Side-chain replacements in a minibinder against ribosomal protein uL24

The starting design was a helical minibinder of 92 residues, lying with its second and third helices across strands and loops of the large ribosomal subunit protein uL24 from Actinomycetota. All structures and binding outcomes here came from computation, and none was measured.

Target: MPGVDVKKDDTVQVMTGKSRGHQGRVVRVLPKDGRVLVEGGAMAKKHQRATGRRSTSGQQLQQGGIIDMELYVDISNVQIVCKSCGRPTRVGHEVGSDGTKVRICRKCEAEL

Starting design: GGEGEGEEDEDSLTAREMIAMMRRIVAKVMDNEEKKARANDWFNMQADFFIMVLERDLAKDPDDEATRRLLNYFRENRGSIDVEDLYRVLQQ

Structure prediction before any mutation:
Amino acid sequence: MPGVDVKKDDTVQVMTGKSRGHQGRVVRVLPKDGRVLVEGGAMAKKHQRATGRRSTSGQQLQQGGIIDMELYVDISNVQIVCKSCGRPTRVGHEVGSDGTKVRICRKCEAEL
Amino acid sequence: GGEGEGEEDEDSLTAREMIAMMRRIVAKVMDNEEKKARANDWFNMQADFFIMVLERDLAKDPDDEATRRLLNYFRENRGSIDVEDLYRVLQQ
């Protein structure tokens, strides 16, 4: 899967599967497993907005909003969310002035 | 095994870390049927990855009975993983 260059603390979006659309912080990169661990799974967001909110008494918040389960997502199925343009992007690369490789947003060309 | 064994490889998930994470999840959801149902979905979505991790670590330490029991559970119940079962398996 060429072009994926994800680091701890990047914000990523899940691009495929049941959690598609979820954005979260990368807690850990597992390169030997080909996966990243993403904070705050889509299940928590779904509960917060879509289900269990019919009650007017507020009794369902704990039922509907709790599970902060981290997601193990294939690296090929996430994209970094660019902090400059706010969009998920594939990673470009450039060589910086000190010879280091830097990650570039392919949509707005800002450094990632 | 030495005290540093297994902690030198931060590039992959270990069965020990996975079991600890599973225990935390199971403990959080046992009080609510909707939470349990969502956790069941999550475990079933992740099952093939978890099997791979358990198989890899069991090959490194074949005497690890906790890993073996959990691997057997996942293999036998793929598609129907249930946190109440996991709670019991993880308590052994």

At one end, the backbone of binder residues 10 to 13 hydrogen-bonded to target R28, K32 and D33, while binder E17 and R56 formed salt bridges with target R28 and D33, respectively. In the middle, binder L13, M21, W42, F49 and F50 gathered around target Y72. Farther along, the helices covered a hydrophobic patch made of target M43, I67 and M69. Each mutant was built on the current lead, initially this design.

1. I25V was expected to bind about as well as the start and was not kept. In helix 2, valine rested against target M69 as isoleucine had, so that contact did not need the extra methyl group. Binder K28 also gained a hydrogen bond to the backbone of target D68, without evident benefit.

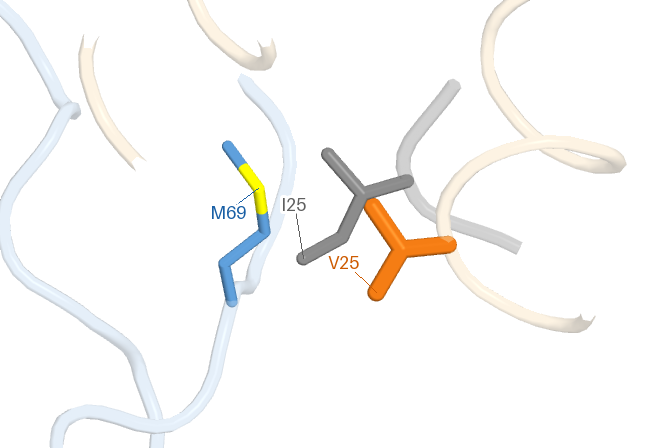
I25V beside target M69, with the old side chain gray, the new one orange and target residues blue. The close-ups each come from a single predicted structure, whose polar contacts are dashed; the text counts only contacts that most of the models share.

2. L13V left the predicted likelihood of binding unchanged. The shorter loop residue lost its packing against target Y72 but retained the hydrogen bond to target D33, which uses the binder's main chain. Leucine stayed.

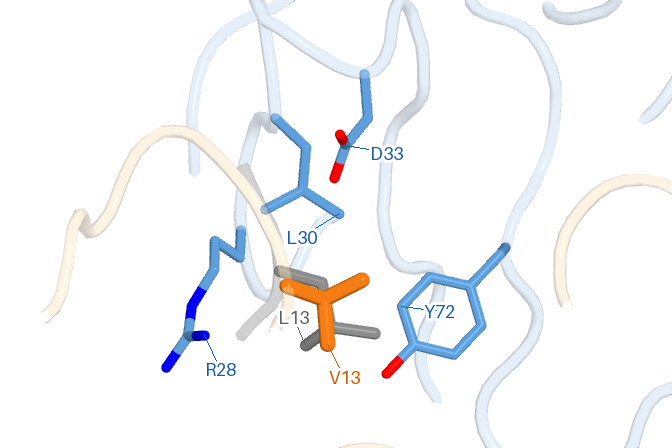
L13V with target R28, L30, D33 and Y72.

3. D9Y+S12A+N32H was less likely to bind, by the model, and was dropped. Of these binder residues, only S12 had made a steady contact, through its backbone to target R28. The mutant could not be placed reliably on the target, and the old contacts do not explain why.

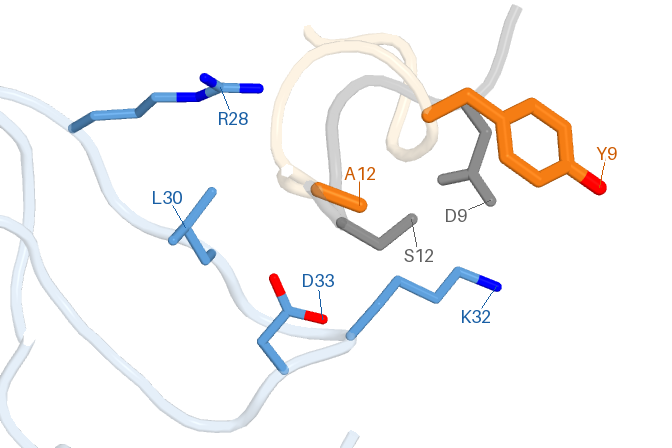
S12A and D9Y near target R28, L30, K32 and D33.

4. With W42F, expected binding was about level, and the current lead stood. In helix 3, tryptophan had touched target M69 and Y72 and hydrogen-bonded to the backbone of target E70. Phenylalanine, lacking the indole NH, gave up that bond and lay against target M69, E70 and L71. Elsewhere, binder K28 gained a salt bridge to target D68 and binder M21 left target Y72, so gains and losses may have balanced.

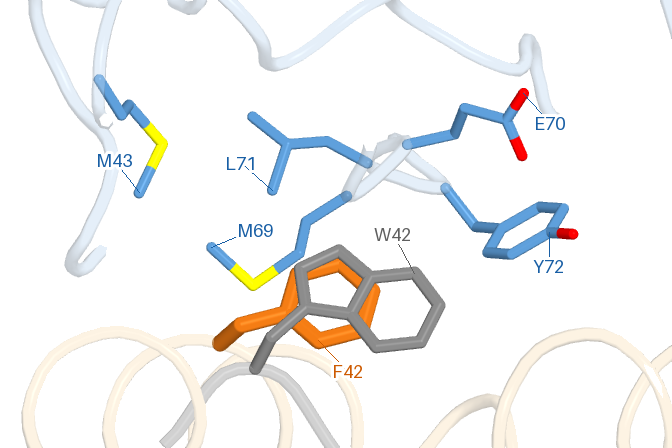
W42F among target M43, M69, E70, L71 and Y72.

5. M45Q+E65A was no more or less likely to bind, by the model, and was set aside. Binder M45 in helix 3 had only grazed target K18, S19 and L71, whereas glutamine leaned on K18 and hydrogen-bonded to S19. Binder position 65 in helix 4 had no steady partner either way, and binder V29 lost contact with target I67.

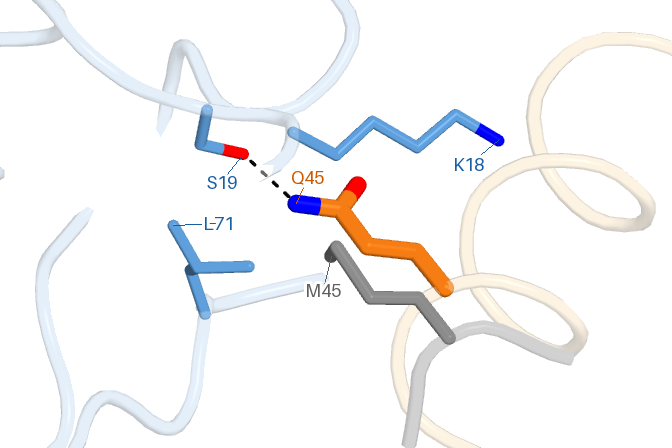
M45Q facing target K18, S19 and L71.

6. D9P+N32Q made no real difference to predicted binding. Neither binder position had engaged the target, and afterward the proline merely brushed target R28 while the glutamine remained free. Neither replacement was retained.

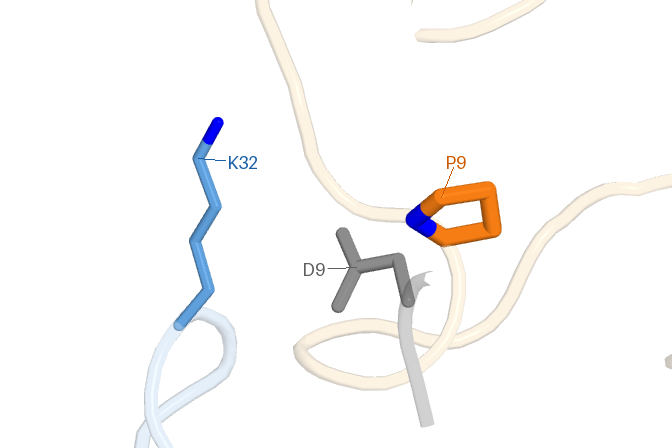
D9P near target K32.

7. A39M+Q46E+F49L was expected to be a much weaker binder and was discarded. Along helix 3, A39 had sat against target M69, Q46 had skimmed target L71 and Y72, and F49 had covered target D33, R35 and Y72. No trustworthy complex emerged. Crowding by methionine, a charge beside hydrophobic residues and loss of the ring are all plausible causes that could not be separated.

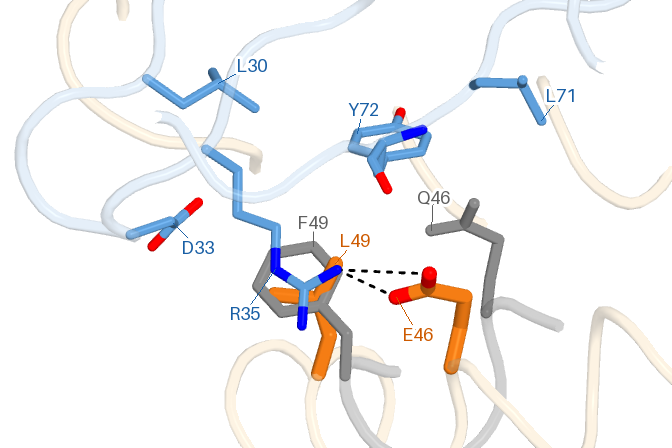
F49L and Q46E with target D33, R35, L71 and Y72.

8. By the model, E10Y+L13W+K35Y was far less likely to bind, so the current lead remained. Binder E10 and L13 had made backbone hydrogen bonds to target R28 and D33, and binder K35 had lain against target I67. The large rings may not have fitted, but the mutant's placement was too uncertain to tell.

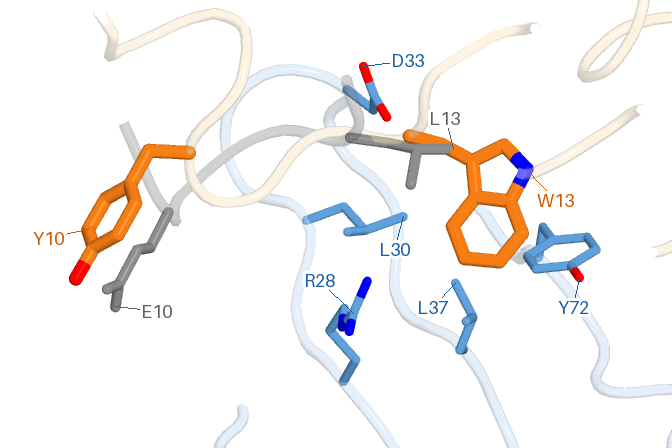
L13W and E10Y near target R28, L30, D33 and Y72.

9. M45Q alone was expected to be neither a stronger nor a weaker binder and was not adopted. This time glutamine only grazed target K18, S19 and L71, like methionine, suggesting that the hydrogen bond in mutant 5 was marginal.

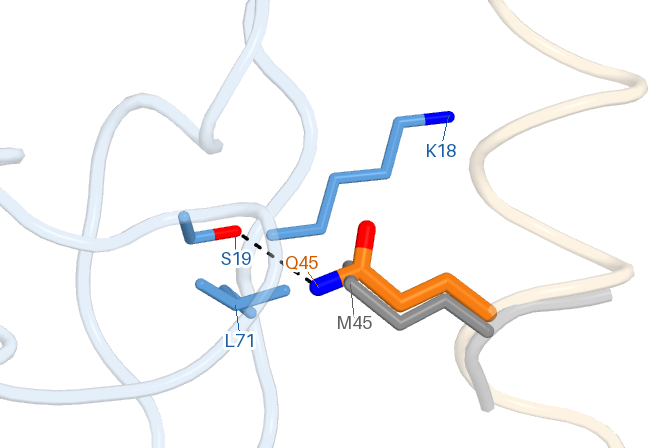
M45Q beside target K18, S19 and L71.

10. K28F+K35Q was expected to be a stronger binder and became the current lead. Binder K28 in helix 2 had lacked a steady partner. Phenylalanine settled among target M43, A44, K45, G65, I66 and I67, and its backbone hydrogen-bonded to target K45. In helix 3, Q35 exchanged lysine's contact with target I67 for packing against target M43 and a hydrogen bond to the backbone of target A44. Binder I25 took over from V29 on target I67, and binder W42 added a hydrogen bond to the backbone of target M69. Together, the replacements seem to have engaged target loops that were previously underused.

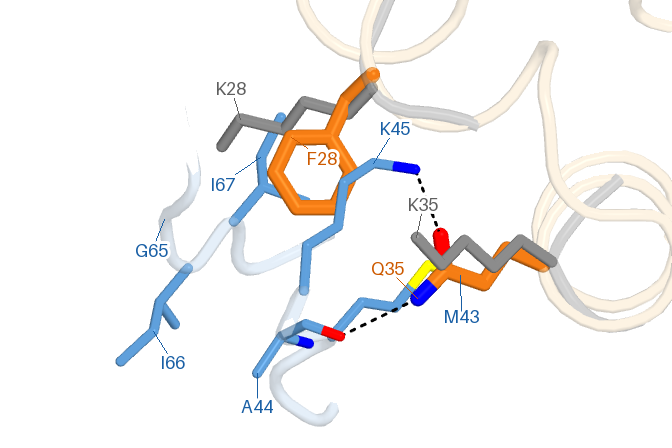
K28F and K35Q with target M43, A44, K45, G65, I66 and I67.

11. F28L made binding far less likely, by the model, and phenylalanine was retained. Leucine reached only target I67, and the backbone hydrogen bond to target K45 disappeared. Neighboring contacts largely reverted to the starting arrangement. Hydrophobicity alone was apparently insufficient, and the broad ring probably served to span both target loops.

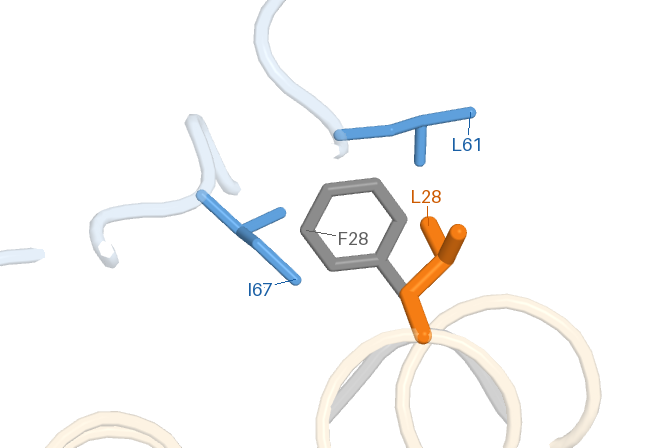
F28L near target L61 and I67.

12. F49Y+F50V roughly matched the current lead in expected binding and was not carried forward. In helix 3, tyrosine preserved the packing against target D33, R35 and Y72 and added a hydrogen bond to D33. Valine no longer reached target Y72, and binder W42 lost its bond to the backbone of target M69. These changes may have cancelled, or each may have mattered little.

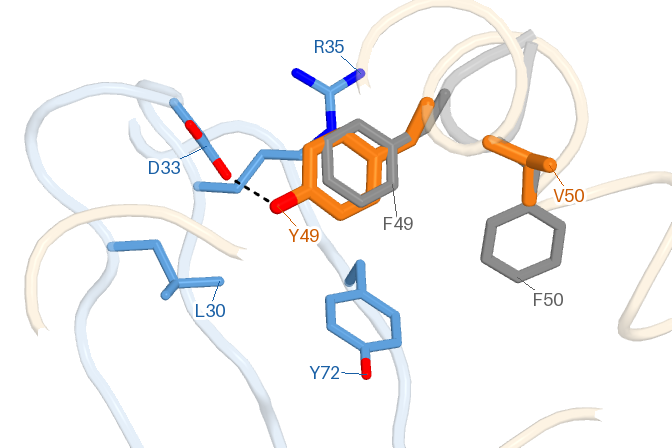
F49Y and F50V with target L30, D33, R35 and Y72.

13. A weaker binder was predicted for Q35M, so glutamine stayed. Methionine touched target M43 and K45 but could not supply the amide's hydrogen bond to the backbone of target A44, and binder F28 also lost contact with A44. That exposed backbone seems to prefer a polar partner.

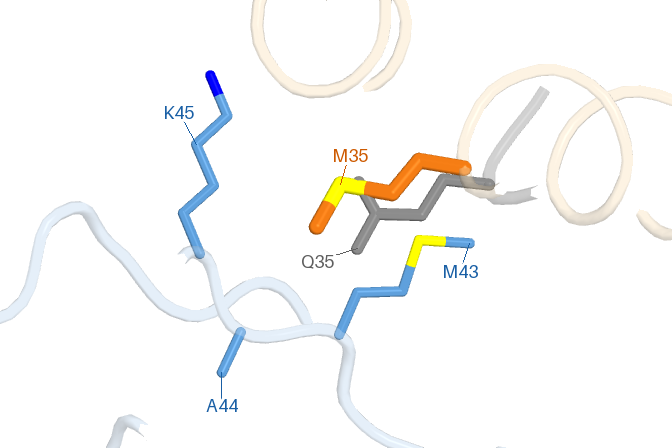
Q35M beside target M43, A44 and K45.

14. R56H was less likely to bind, by the model, and was rejected. Arginine had reached from helix 3 to form a salt bridge with target D33. Histidine, shorter and mostly uncharged, made no lasting contact, which probably explains the decline.

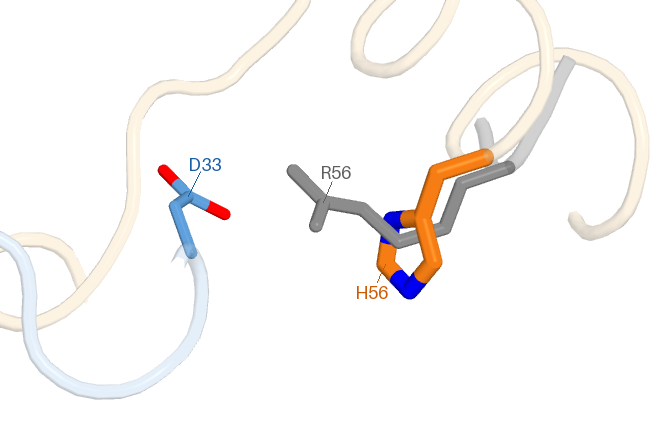
R56H and target D33.

15. L13V+M18I+M45Q was more likely to bind, by the model, and took over as the current lead. Binder V13 held its backbone bond to target D33 and, this time, its contact with target Y72. In helix 2, I18 just reached Y72, where methionine had made no steady contact. Binder Q45 kept methionine's packing against target K18 and added a hydrogen bond to target S19. L13V and M45Q had each been neutral in the starting design, so the gain could reflect M18I, the combination or the changed background.

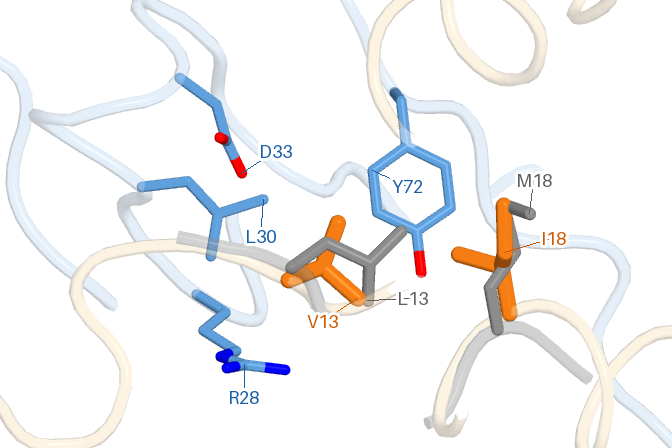
L13V and M18I with target R28, L30, D33 and Y72.

16. D11Y+S12Y+F49Y was expected to be a weaker binder and was not kept. The backbone bonds from binder positions 11 and 12 survived, packing against target K32 passed from 11 to 12, and binder Y49 hydrogen-bonded to target D33. Binder V13 gained target L30, while binder Q46 lost target L71. These contacts give no clear explanation, though removing an acid near target K32 may have contributed.

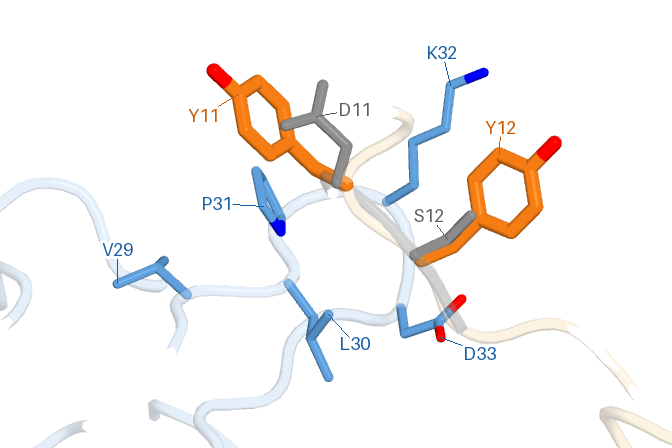
D11Y and S12Y along target V29 to D33.

17. With E17V, binding became less likely, by the model, and glutamate was retained. The salt bridge from helix 2 to target R28 vanished, and valine found no substitute contact. The position probably needed glutamate's reach and negative charge.

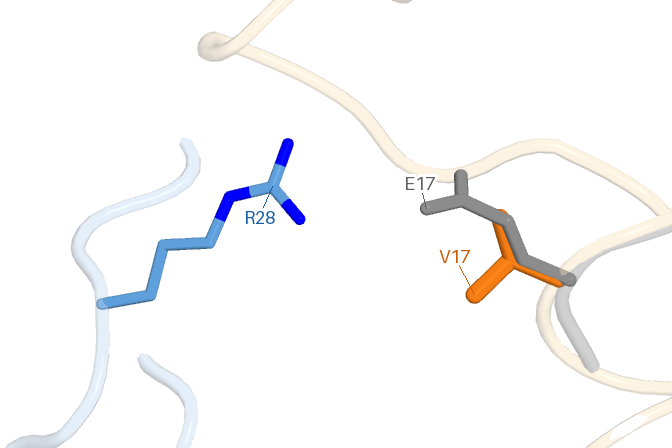
E17V and target R28.

18. W42F, tried in the new background, was expected to be a stronger binder and became the current lead. Phenylalanine surrendered the hydrogen bonds to the backbone of target M69 and E70, still packed against both and added target L71. Binder M21 and I25 lost their contacts with target Y72 and I67, respectively. The ring had the same partners in mutant 4, which was neutral, so the benefit apparently depended on the intervening replacements in a way the contacts do not reveal.

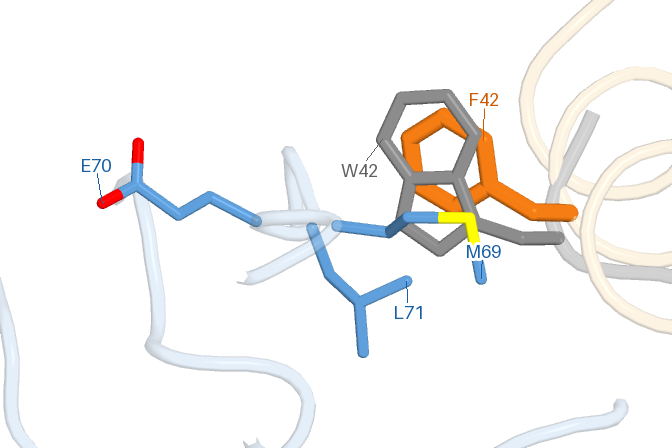
W42F against target M69, E70 and L71.

19. S12D+Q45E+F49Y was far less likely to bind, by the model, and was discarded. The binder shifted on the target. Its residue 12 left target R28 and barely reached target K45, its E45 lost target K18 and S19, and its Y49 moved to target I67 and the backbone of G64. The backbone bonds from binder D11 and V13 to target K32 and D33 also broke. Since F49Y had twice been accommodated without such a shift, the new acids are likelier causes, though neither was tested alone.

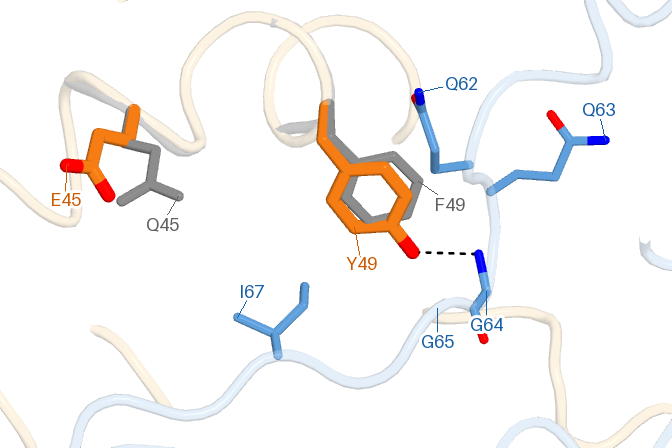
F49Y and Q45E with target Q62, Q63, G64, G65 and I67.

The best design overall was mutant 18, carrying L13V+M18I+K28F+K35Q+W42F+M45Q. It was expected to be a much stronger binder than the start, and its interface was modelled with confidence.

Final design: GGEGEGEEDEDSVTAREIIAMMRRIVAFVMDNEEQKARANDFFNQQADFFIMVLERDLAKDPDDEATRRLLNYFRENRGSIDVEDLYRVLQQ

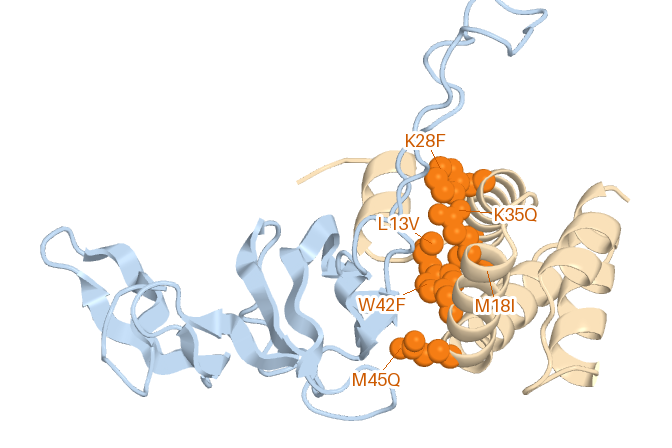
The final complex, with the target pale blue, the binder pale orange and side chains that differ from the start as orange spheres.

For this target, the predictions favor an aromatic ring at binder position 28, spanning target M43 to K45 and G65 to I67, with a glutamine at binder position 35 bonding to the backbone of target A44. In the center, they favor hydrophobic cover of target M69, L71 and Y72, supplied by an aliphatic residue at binder position 25 and rings at 42 and 49. Phenylalanine surpassed tryptophan at 42 only in the later background, and binder V13, I18 and Q45 are supported only as a group.

At the charged end, the predictions favor binder E17 opposite target R28 and binder R56 opposite target D33, with the backbone of binder residues 11 to 13 hydrogen-bonded alongside. They argue against breaking either salt bridge, reducing binder F28 to leucine or making position 35 nonpolar. Less specifically, they discourage combinations that put bulky aromatics into binder positions 10 to 13 or acids at 12, 45 and 46.